Minibinder variants against Immunity protein 50

The target was Immunity protein 50 from Gammaproteobacteria.

Target sequence: MDIFKGIDFNDSFVLGWSSNATEITFKIEASIWPDSPHYLNPKPDEYTCYRICEIQFADFTSYSGLAEKSSVKPNKDINGSFDYGNIDSLIKTNQGFKVVGEFGNLEVINGKVQLKIYT

Starting binder sequence: MSVEDFMDEVEREFEARLREISGRPLREQTEAGQRFKSAARARLIAFMAARGEPEEVTNRVWRVLRRRLRRVQRRVFRPPAQ

Predicted complex (target, then binder):
Amino acid sequence: MDIFKGIDFNDSFVLGWSSNATEITFKIEASIWPDSPHYLNPKPDEYTCYRICEIQFADFTSYSGLAEKSSVKPNKDINGSFDYGNIDSLIKTNQGFKVVGEFGNLEVINGKVQLKIYT
Amino acid sequence: MSVEDFMDEVEREFEARLREISGRPLREQTEAGQRFKSAARARLIAFMAARGEPEEVTNRVWRVLRRRLRRVQRRVFRPPAQ
């Protein structure tokens, strides 16, 4: 999927997610490779470009396999930061999308995905 | 070699790599560091597979390892002078 070119999900931090009948949204901190169209110079204390992103699924027929956020314990960093692990995979399938992580094994039937990167 | 010893070794190698590339242009440092992390993940997968560990366990170790690597980065990285 071209919109995710250079977004390294294996080096990401899931910060949260929400869902309803029409939308599923993931908030993550993702590392972005220099060859990505999304690449920006790293923030002052890092050489890796990490940016807060939102990944939104909409216009889907249905979805399954997403855990309630309250039922998943976050991982606490030494510095007090929280995350729910990384995205293990996010792929386009014939039926829609599949997203895997500590948040579950999400399957989305049909729909579209959108990426928003915070600078 | 234990999983902890493996992670300690990778962490030491990462620090050495970051110090080695210090002073290069920022884009080159970014690319080298991200390539190191990608290779470290591949090494972890092979190491854990050789121990007979399931993929789920490997994924949890990877989450720990990459947090360690990010902390090393924050400790040793100096941005180019303005």
């Amino acid at each position: 999927m071209d919109i995710f070119k250079g977004i390294d999900f294996n080096d990401s931090f899931v910060l949260g997610w929400s869902s309803n009948a029409t939308e599923i949204t993931f908030k993550i901190e993702a590392s972005i490779w220099p060859d990505s169209p999304h690449y920006l110079n790293p923030k002052p204390d890092e050489y890796t470009c990490y940016r807060i992103c939102e990944i939104q699924f909409a216009d889907f027929t249905s979805y399954s396999g997403l855990a309630e956020k309250s039922s998943v314990k976050p991982n606490k960093d030494i510095n007090g930061s929280f995350d729910y692990g990384n995205i293990d995979s996010l792929i386009k399938t014939n039926q829609g999308f599949k997203v895997v992580g500590e948040f579950g094994n999400l399957e989305v039937i049909n729909g579209k995905v959108q990426l928003k990167i915070y600078t | 070699m234990s999983v902890e010893d493996f992670m300690d070794e990778v962490e030491r190698e990462f620090e050495a790599r970051l110090r080695e590339i210090s002073g290069r242009p920022l884009r080159e440092q970014t690319e080298a560091g991200q390539r190191f992390k990608s290779a470290a993940r591949a090494r972890l997968i092979a190491f854990m597979a050789a121990r007979g560990e399931p993929e789920e366990v490997t994924n949890r170790v990877w989450r720990v390892l990459r947090r360690r690597l990010r902390r090393v980065q924050r400790r040793v990285f100096r941005p180019p002078a303005q």

All structures and binding outcomes described here were computed, and none was measured.

The first mutant carried Glu31Leu, in the binder's second helix, where the glutamate only grazed target Pro34. The swap was predicted to strengthen binding, and this mutant became the current lead. Leu31 lay against target Trp33 and Pro34, although binder Arg27 lost its hold on that proline. A nonpolar side chain probably suited these rings better than a carboxylate did.

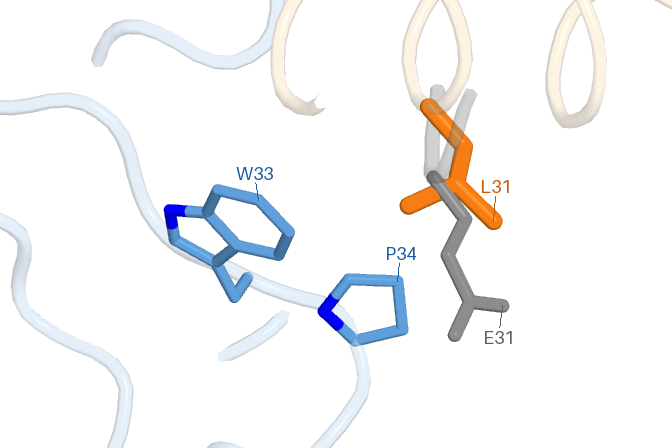
Glu31Leu beside target Trp33 and Pro34, with the old side chain in gray, the new one in orange and target residues in blue. Dashes in these pictures mark polar contacts in a single prediction; the text follows the consensus of the predictions, so the two can differ.

Arg66Phe, in the third helix, replaced an arginine that hydrogen-bonded to the backbone of target Asn10 and Ser12, formed a salt bridge with Asp11 and touched Phe13. Predicted binding fell far below that of the current lead. The phenylalanine touched Asp11 and Phe13 but could make none of the polar bonds, and in this setting its packing apparently did not repay their loss.

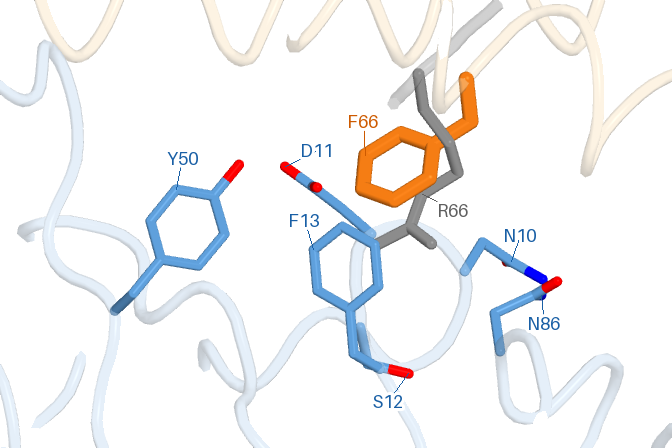
Arg66Phe with target Asn10, Asp11, Ser12 and Phe13.

The next swap, Arg35Ala, shortened a second-helix residue that rested against target Trp33. It was predicted to weaken binding. Alanine hardly reached the tryptophan, which suggests that the long arginine side chain had provided useful cover for the indole ring.

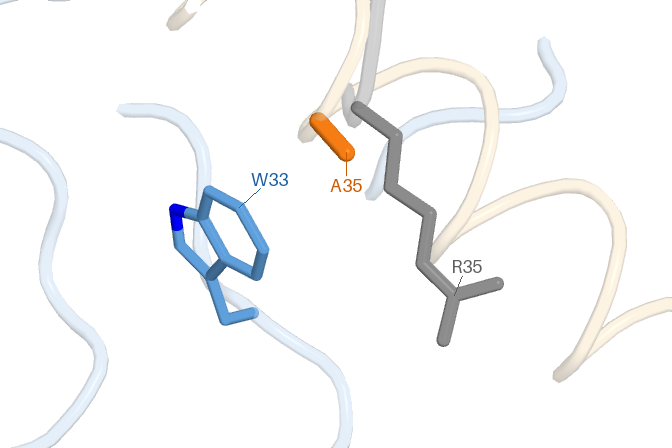
Arg35Ala next to target Trp33.

Arg66Ala again removed the arginine that engaged the target from Asn10 to Phe13. The model predicted much weaker binding. Alanine made only glancing contact with target Phe13 and Asn86, so the likely cost was giving up both the polar bonds and most of the packing.

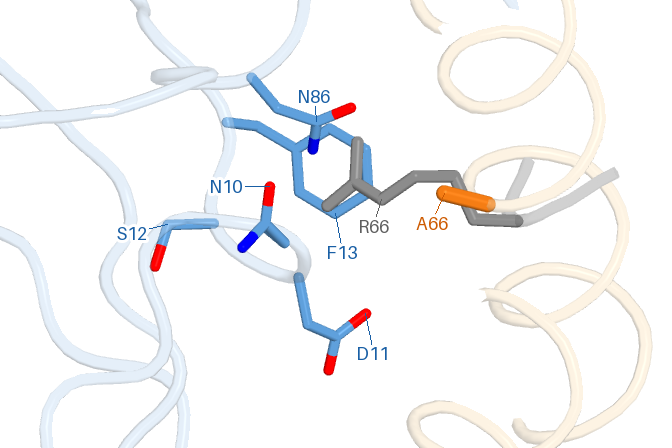
Arg66Ala with the target's Asn10 to Phe13 stretch and Asn86.

Arg27Glu reversed a charge early in the second helix, where the current lead's arginine leaned on target Tyr39 and hydrogen-bonded to Asn41. Binding was predicted to weaken. The glutamate touched target Pro42 instead, and binder Leu26 and Thr30 lost their packing against target Tyr47. The lost contacts may have been responsible, as may the added negative charge near an acidic target.

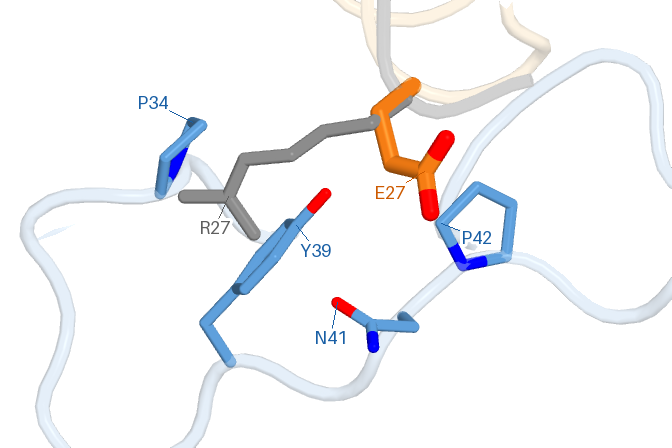
Arg27Glu among target Pro34, Tyr39, Asn41 and Pro42.

Farther along that helix, Lys37Arg changed a lysine that formed a salt bridge with target Asp11 and a hydrogen bond with Tyr50. Predicted binding stayed about the same, and the current lead kept its lysine. Arginine reproduced both interactions, so either long, positively charged side chain seemed able to serve here.

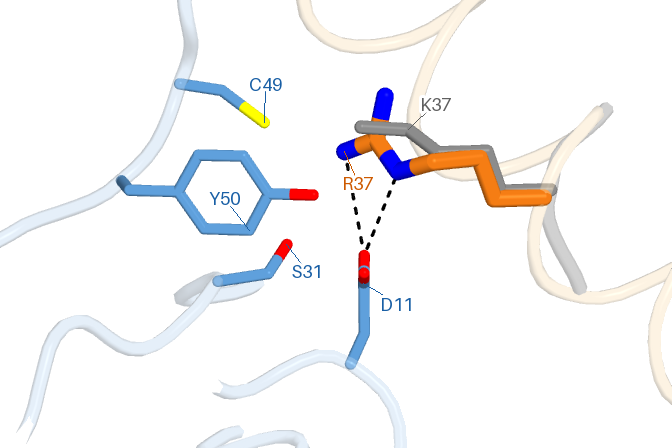
Lys37Arg with target Asp11 and Tyr50.

Gln73Asp altered a residue late in the third helix that lay against target Thr48. The swap made little difference to predicted binding and was not kept. Aspartate hydrogen-bonded to Thr48 and to the backbone of target Tyr47 and Thr48, but it also sat close to target Glu46. Repulsion between the carboxylates may have cancelled the benefit of the new bonds.

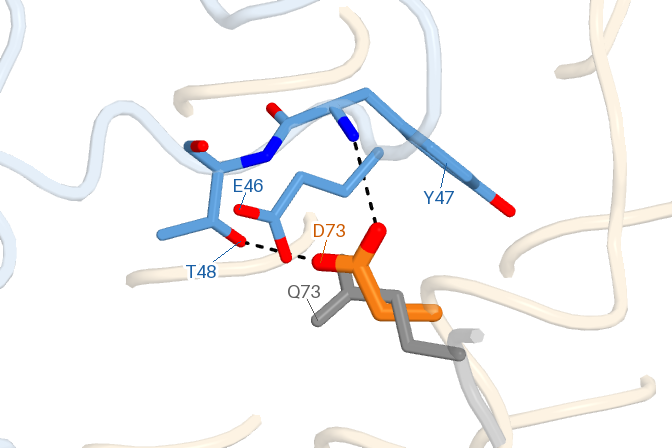
Gln73Asp alongside target Glu46, Tyr47 and Thr48.

In the Arg67Gly mutant, the third helix lacked a side chain that had touched target Asn75 and formed a salt bridge with Asp83. This was predicted to weaken binding. Glycine made no lasting contact with the target, and its flexibility may also have made the helix less stable.

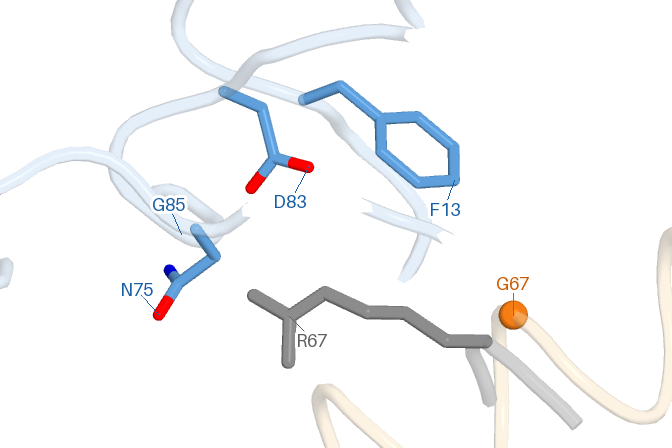
Arg67Gly with target Phe13, Asn75 and Asp83.

Gln34Arg replaced a second-helix glutamine that hydrogen-bonded to target Ser31 and the backbone of Ile32 while lying against Trp33. A large loss of binding was predicted. Arginine still touched Trp33 but made neither hydrogen bond, and binder Leu31 came away from the tryptophan. The site probably depended on the particular reach and bonding pattern of the glutamine amide.

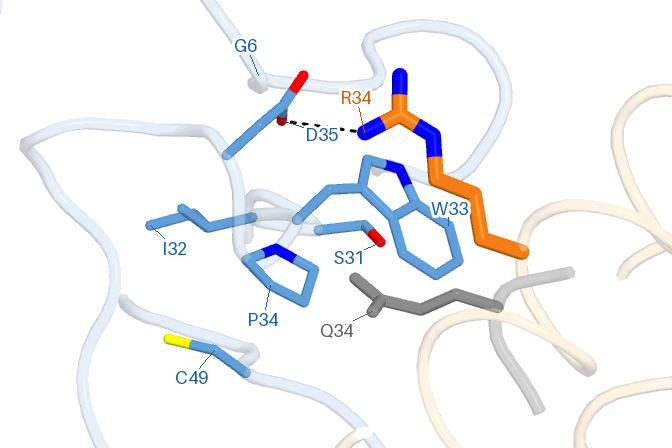
Gln34Arg near target Ser31, Ile32 and Trp33.

Lys37Glu put an acid in place of the lysine that bonded to target Asp11 and Tyr50. It was predicted to weaken binding severely. The model could not place this mutant on the target reliably, so its contacts could not be read. A plausible cause was that attraction to Asp11 had turned into repulsion.

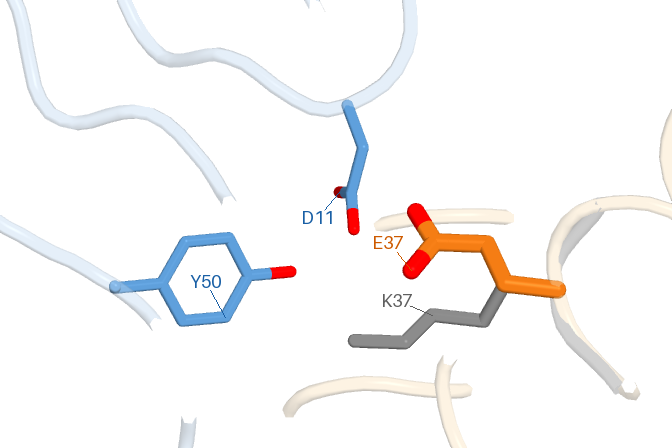
Lys37Glu laid onto the current lead's pose, with target Asp11 and Tyr50.

Phe77Pro lay in the loop after the third helix, where the phenylalanine rested on target Tyr47. The swap was predicted to strengthen binding and joined Leu31 in the current lead. Proline itself only brushed Tyr47, but binder Leu18 and Ser22 now packed against that tyrosine, while Leu26 and Thr30 no longer did. Proline may have restricted the loop and left room for a better arrangement around the ring.

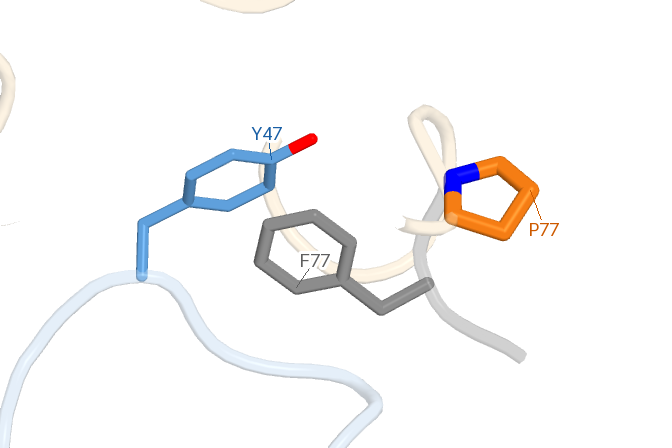
Phe77Pro beside target Tyr47.

Arg67Asn exchanged the arginine paired with target Asp83 for a short, neutral amide. Predicted binding was essentially level with the new lead, which stayed in place. Asparagine only skimmed target Phe13, but binder Arg66 took over the salt bridge to Asp83, giving up some backbone hydrogen bonds as it did so. This help from a neighbor may explain why the swap was tolerated.

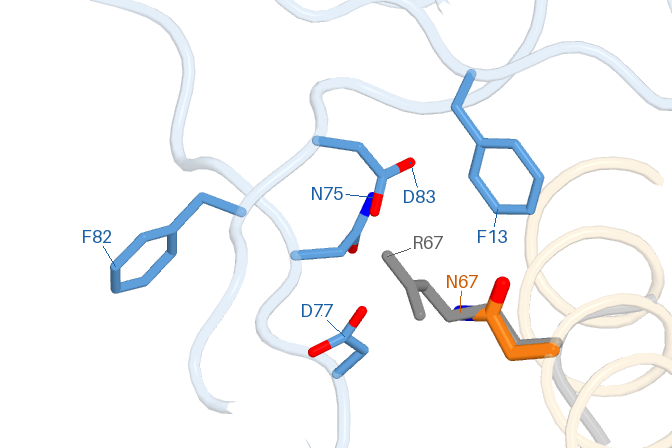
Arg67Asn with target Phe13, Asn75 and Asp83.

Gln34Phe placed an aromatic ring where the glutamine bonded to target Ser31 and Ile32 and touched Trp33 and Thr48. Binding was predicted to weaken sharply. The ring contacted all of those residues and target Pro34 too, but the hydrogen bonds were gone. Broader packing was apparently no substitute for well-matched polar partners.

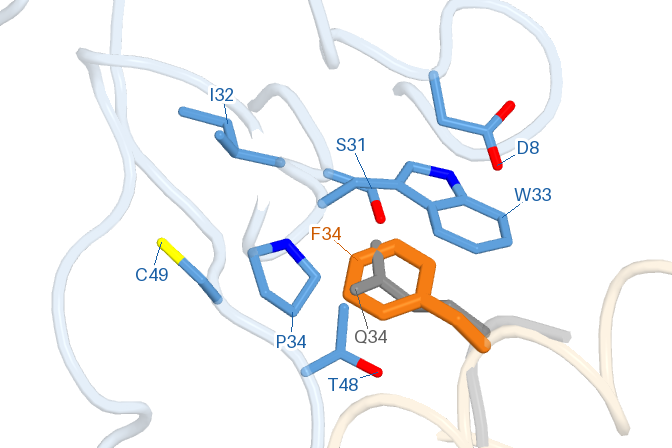
Gln34Phe among target Ser31, Ile32, Trp33, Pro34 and Thr48.

Gln34Trp replaced the same glutamine, the partner of target Ser31 and Ile32, with a still larger ring. This mutant was also expected to bind far more weakly than the current lead. Tryptophan packed only against target Trp33, from which binder Leu31 and Arg35 both parted. Its bulk probably disturbed these neighbors, adding to the loss of the amide's hydrogen bonds.

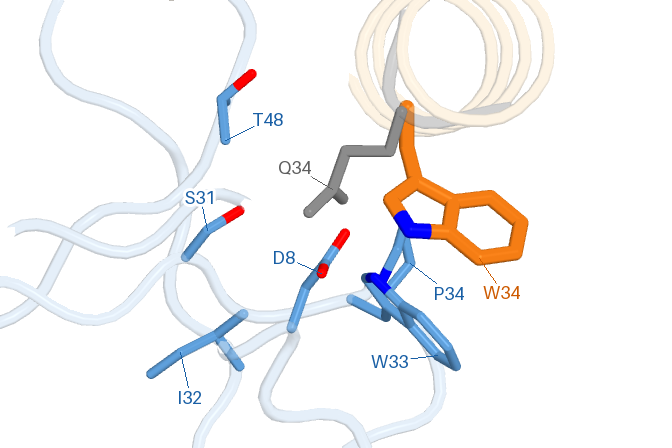
Gln34Trp with target Ser31, Ile32 and Trp33.

In the first helix, Ser22Ala removed the hydroxyl from a serine that touched target Tyr47. The prediction was for roughly unchanged binding, and serine was retained. Alanine scarcely met the tyrosine and no other contacts shifted, suggesting that this contact contributed little.

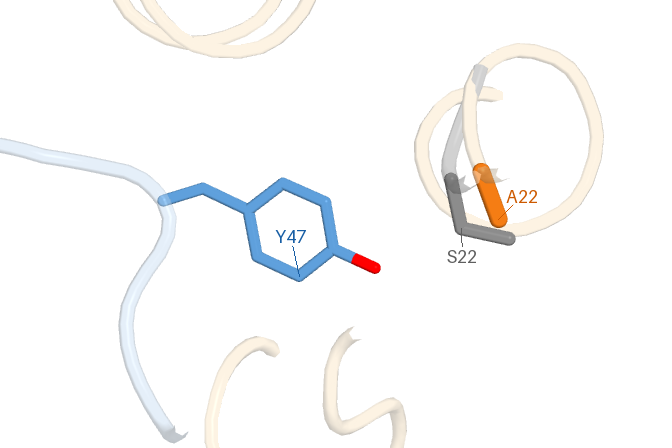
Ser22Ala next to target Tyr47.

Arg63Pro took out a third-helix arginine that hydrogen-bonded to target Asn86 and formed salt bridges with Asp88 and Glu102. Predicted binding hardly moved, and the swap was not carried forward. Proline made only faint contact with target Gly85, Asn86 and Glu102. The contacts did not explain this tolerance, particularly as proline tends to disrupt helices.

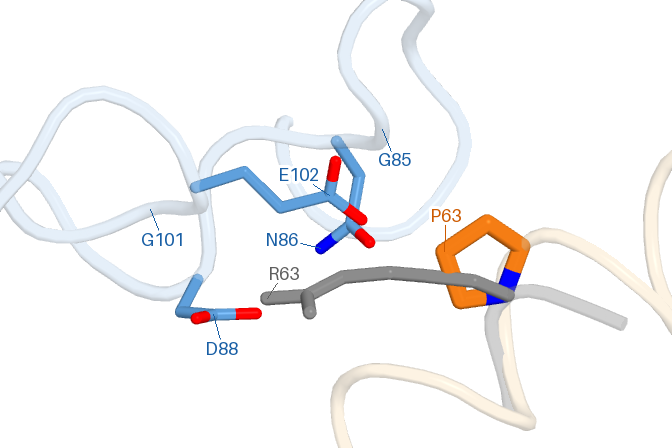
Arg63Pro with target Gly85, Asn86, Asp88 and Glu102.

Arg66Phe was then made in the lead containing Pro77, where the arginine hydrogen-bonded to the backbone of target Asn10, Asp11 and Ser12 and touched Phe13. This time it was predicted to strengthen binding, and the mutant became the current lead. The ring packed against target Asp11 and Phe13 as before, and now also against Ser12 and Asn86.

Only Phe77Pro separated this mutant from the earlier Arg66Phe mutant, so the value of the swap depended on a change elsewhere in the binder. The ring may have seated more fully here, and the arginine it replaced had no salt bridge with Asp11 to lose. How the loop brought this about was not clear from the contacts.

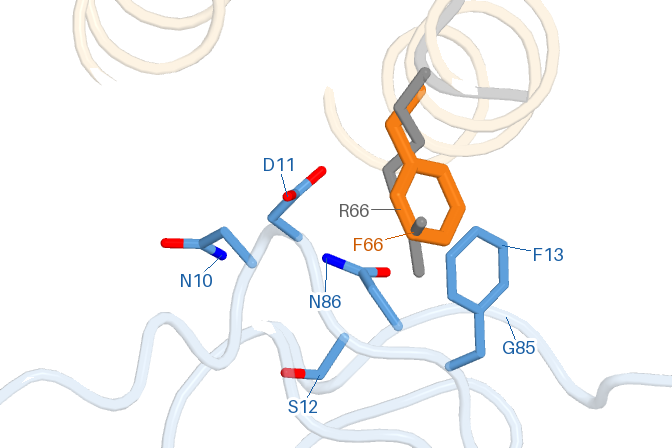
Arg66Phe with target Asn10, Asp11, Ser12, Phe13 and Asn86.

Lys37His changed the lysine that paired with target Asp11 and, in this lead, hydrogen-bonded to Thr48 and Tyr50. The model predicted a steep drop in binding. Histidine still touched Asp11 but formed neither the salt bridge nor the hydrogen bonds. Shorter and mostly uncharged at neutral pH, it probably lacked the reach and charge that lysine and arginine shared.

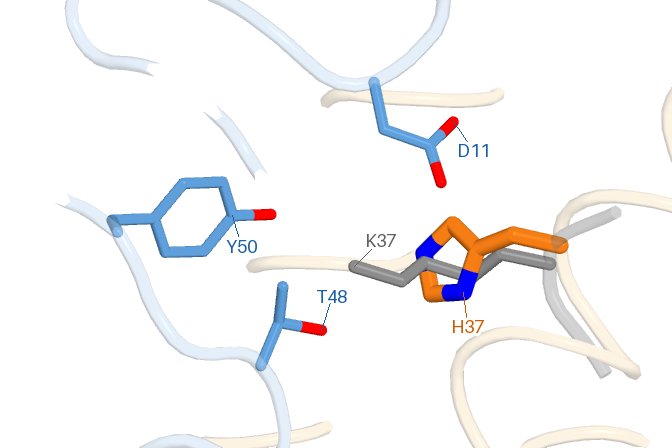
Lys37His with target Asp11, Thr48 and Tyr50.

Arg67Leu put a nonpolar side chain where the arginine touched target Asn75 and formed a salt bridge with Asp83. It was predicted to weaken binding greatly. Leucine lay against target Phe13 instead, and binder Asn59 and Arg63 lost their contacts with target Asp88. With phenylalanine at binder position 66, the neighbor that had covered for Arg67Asn could no longer pair with Asp83. That may account for the larger cost, though side chain and background both differed between those mutants.

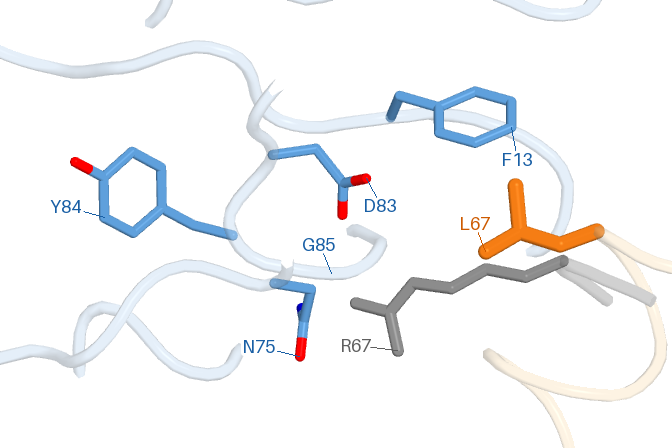
Arg67Leu among target Phe13, Asn75 and Asp83.

The best design overall combined Glu31Leu, Phe77Pro and Arg66Phe. It was predicted to bind far more strongly than the starting binder, and its interface was modelled with confidence.

Final binder sequence: MSVEDFMDEVEREFEARLREISGRPLREQTLAGQRFKSAARARLIAFMAARGEPEEVTNRVWRVLFRRLRRVQRRVPRPPAQ

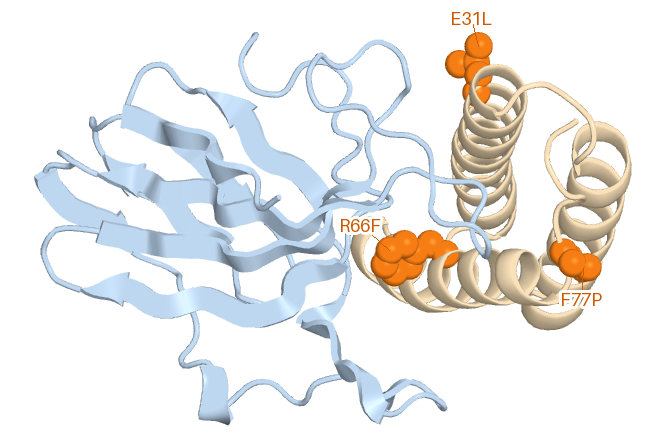
The whole final complex, with the target in pale blue, the binder in pale orange and the side chains that differ from the start as orange spheres.

The predictions favored a binder with closely matched polar residues on its second helix. Position 34 called for glutamine, bonded to target Ser31 and the Ile32 backbone, and position 37 for lysine or arginine, reaching target Asp11 and Tyr50. Beside them, target Trp33 and Pro34 were best covered by binder Leu31, with the long Arg35 side chain also lying against the tryptophan. In the loop, proline was preferred at position 77, and in the final model its neighbors Val76 and Arg78 both contacted target Tyr47.

On the third helix, position 66 needed a large side chain against target Asp11 and Phe13, with phenylalanine favored over arginine only when Pro77 was present. The predictions also appeared to favor an arginine within reach of target Asp83, supplied by position 67 in the final design. Binder positions 22, 63 and 73 each tolerated the one swap tried. The changes to avoid, by these predictions, were aromatic rings or arginine at 34, glutamate at 27 or 37, histidine at 37, alanine at 35 or 66, and swaps at 67 that left target Asp83 without a partner.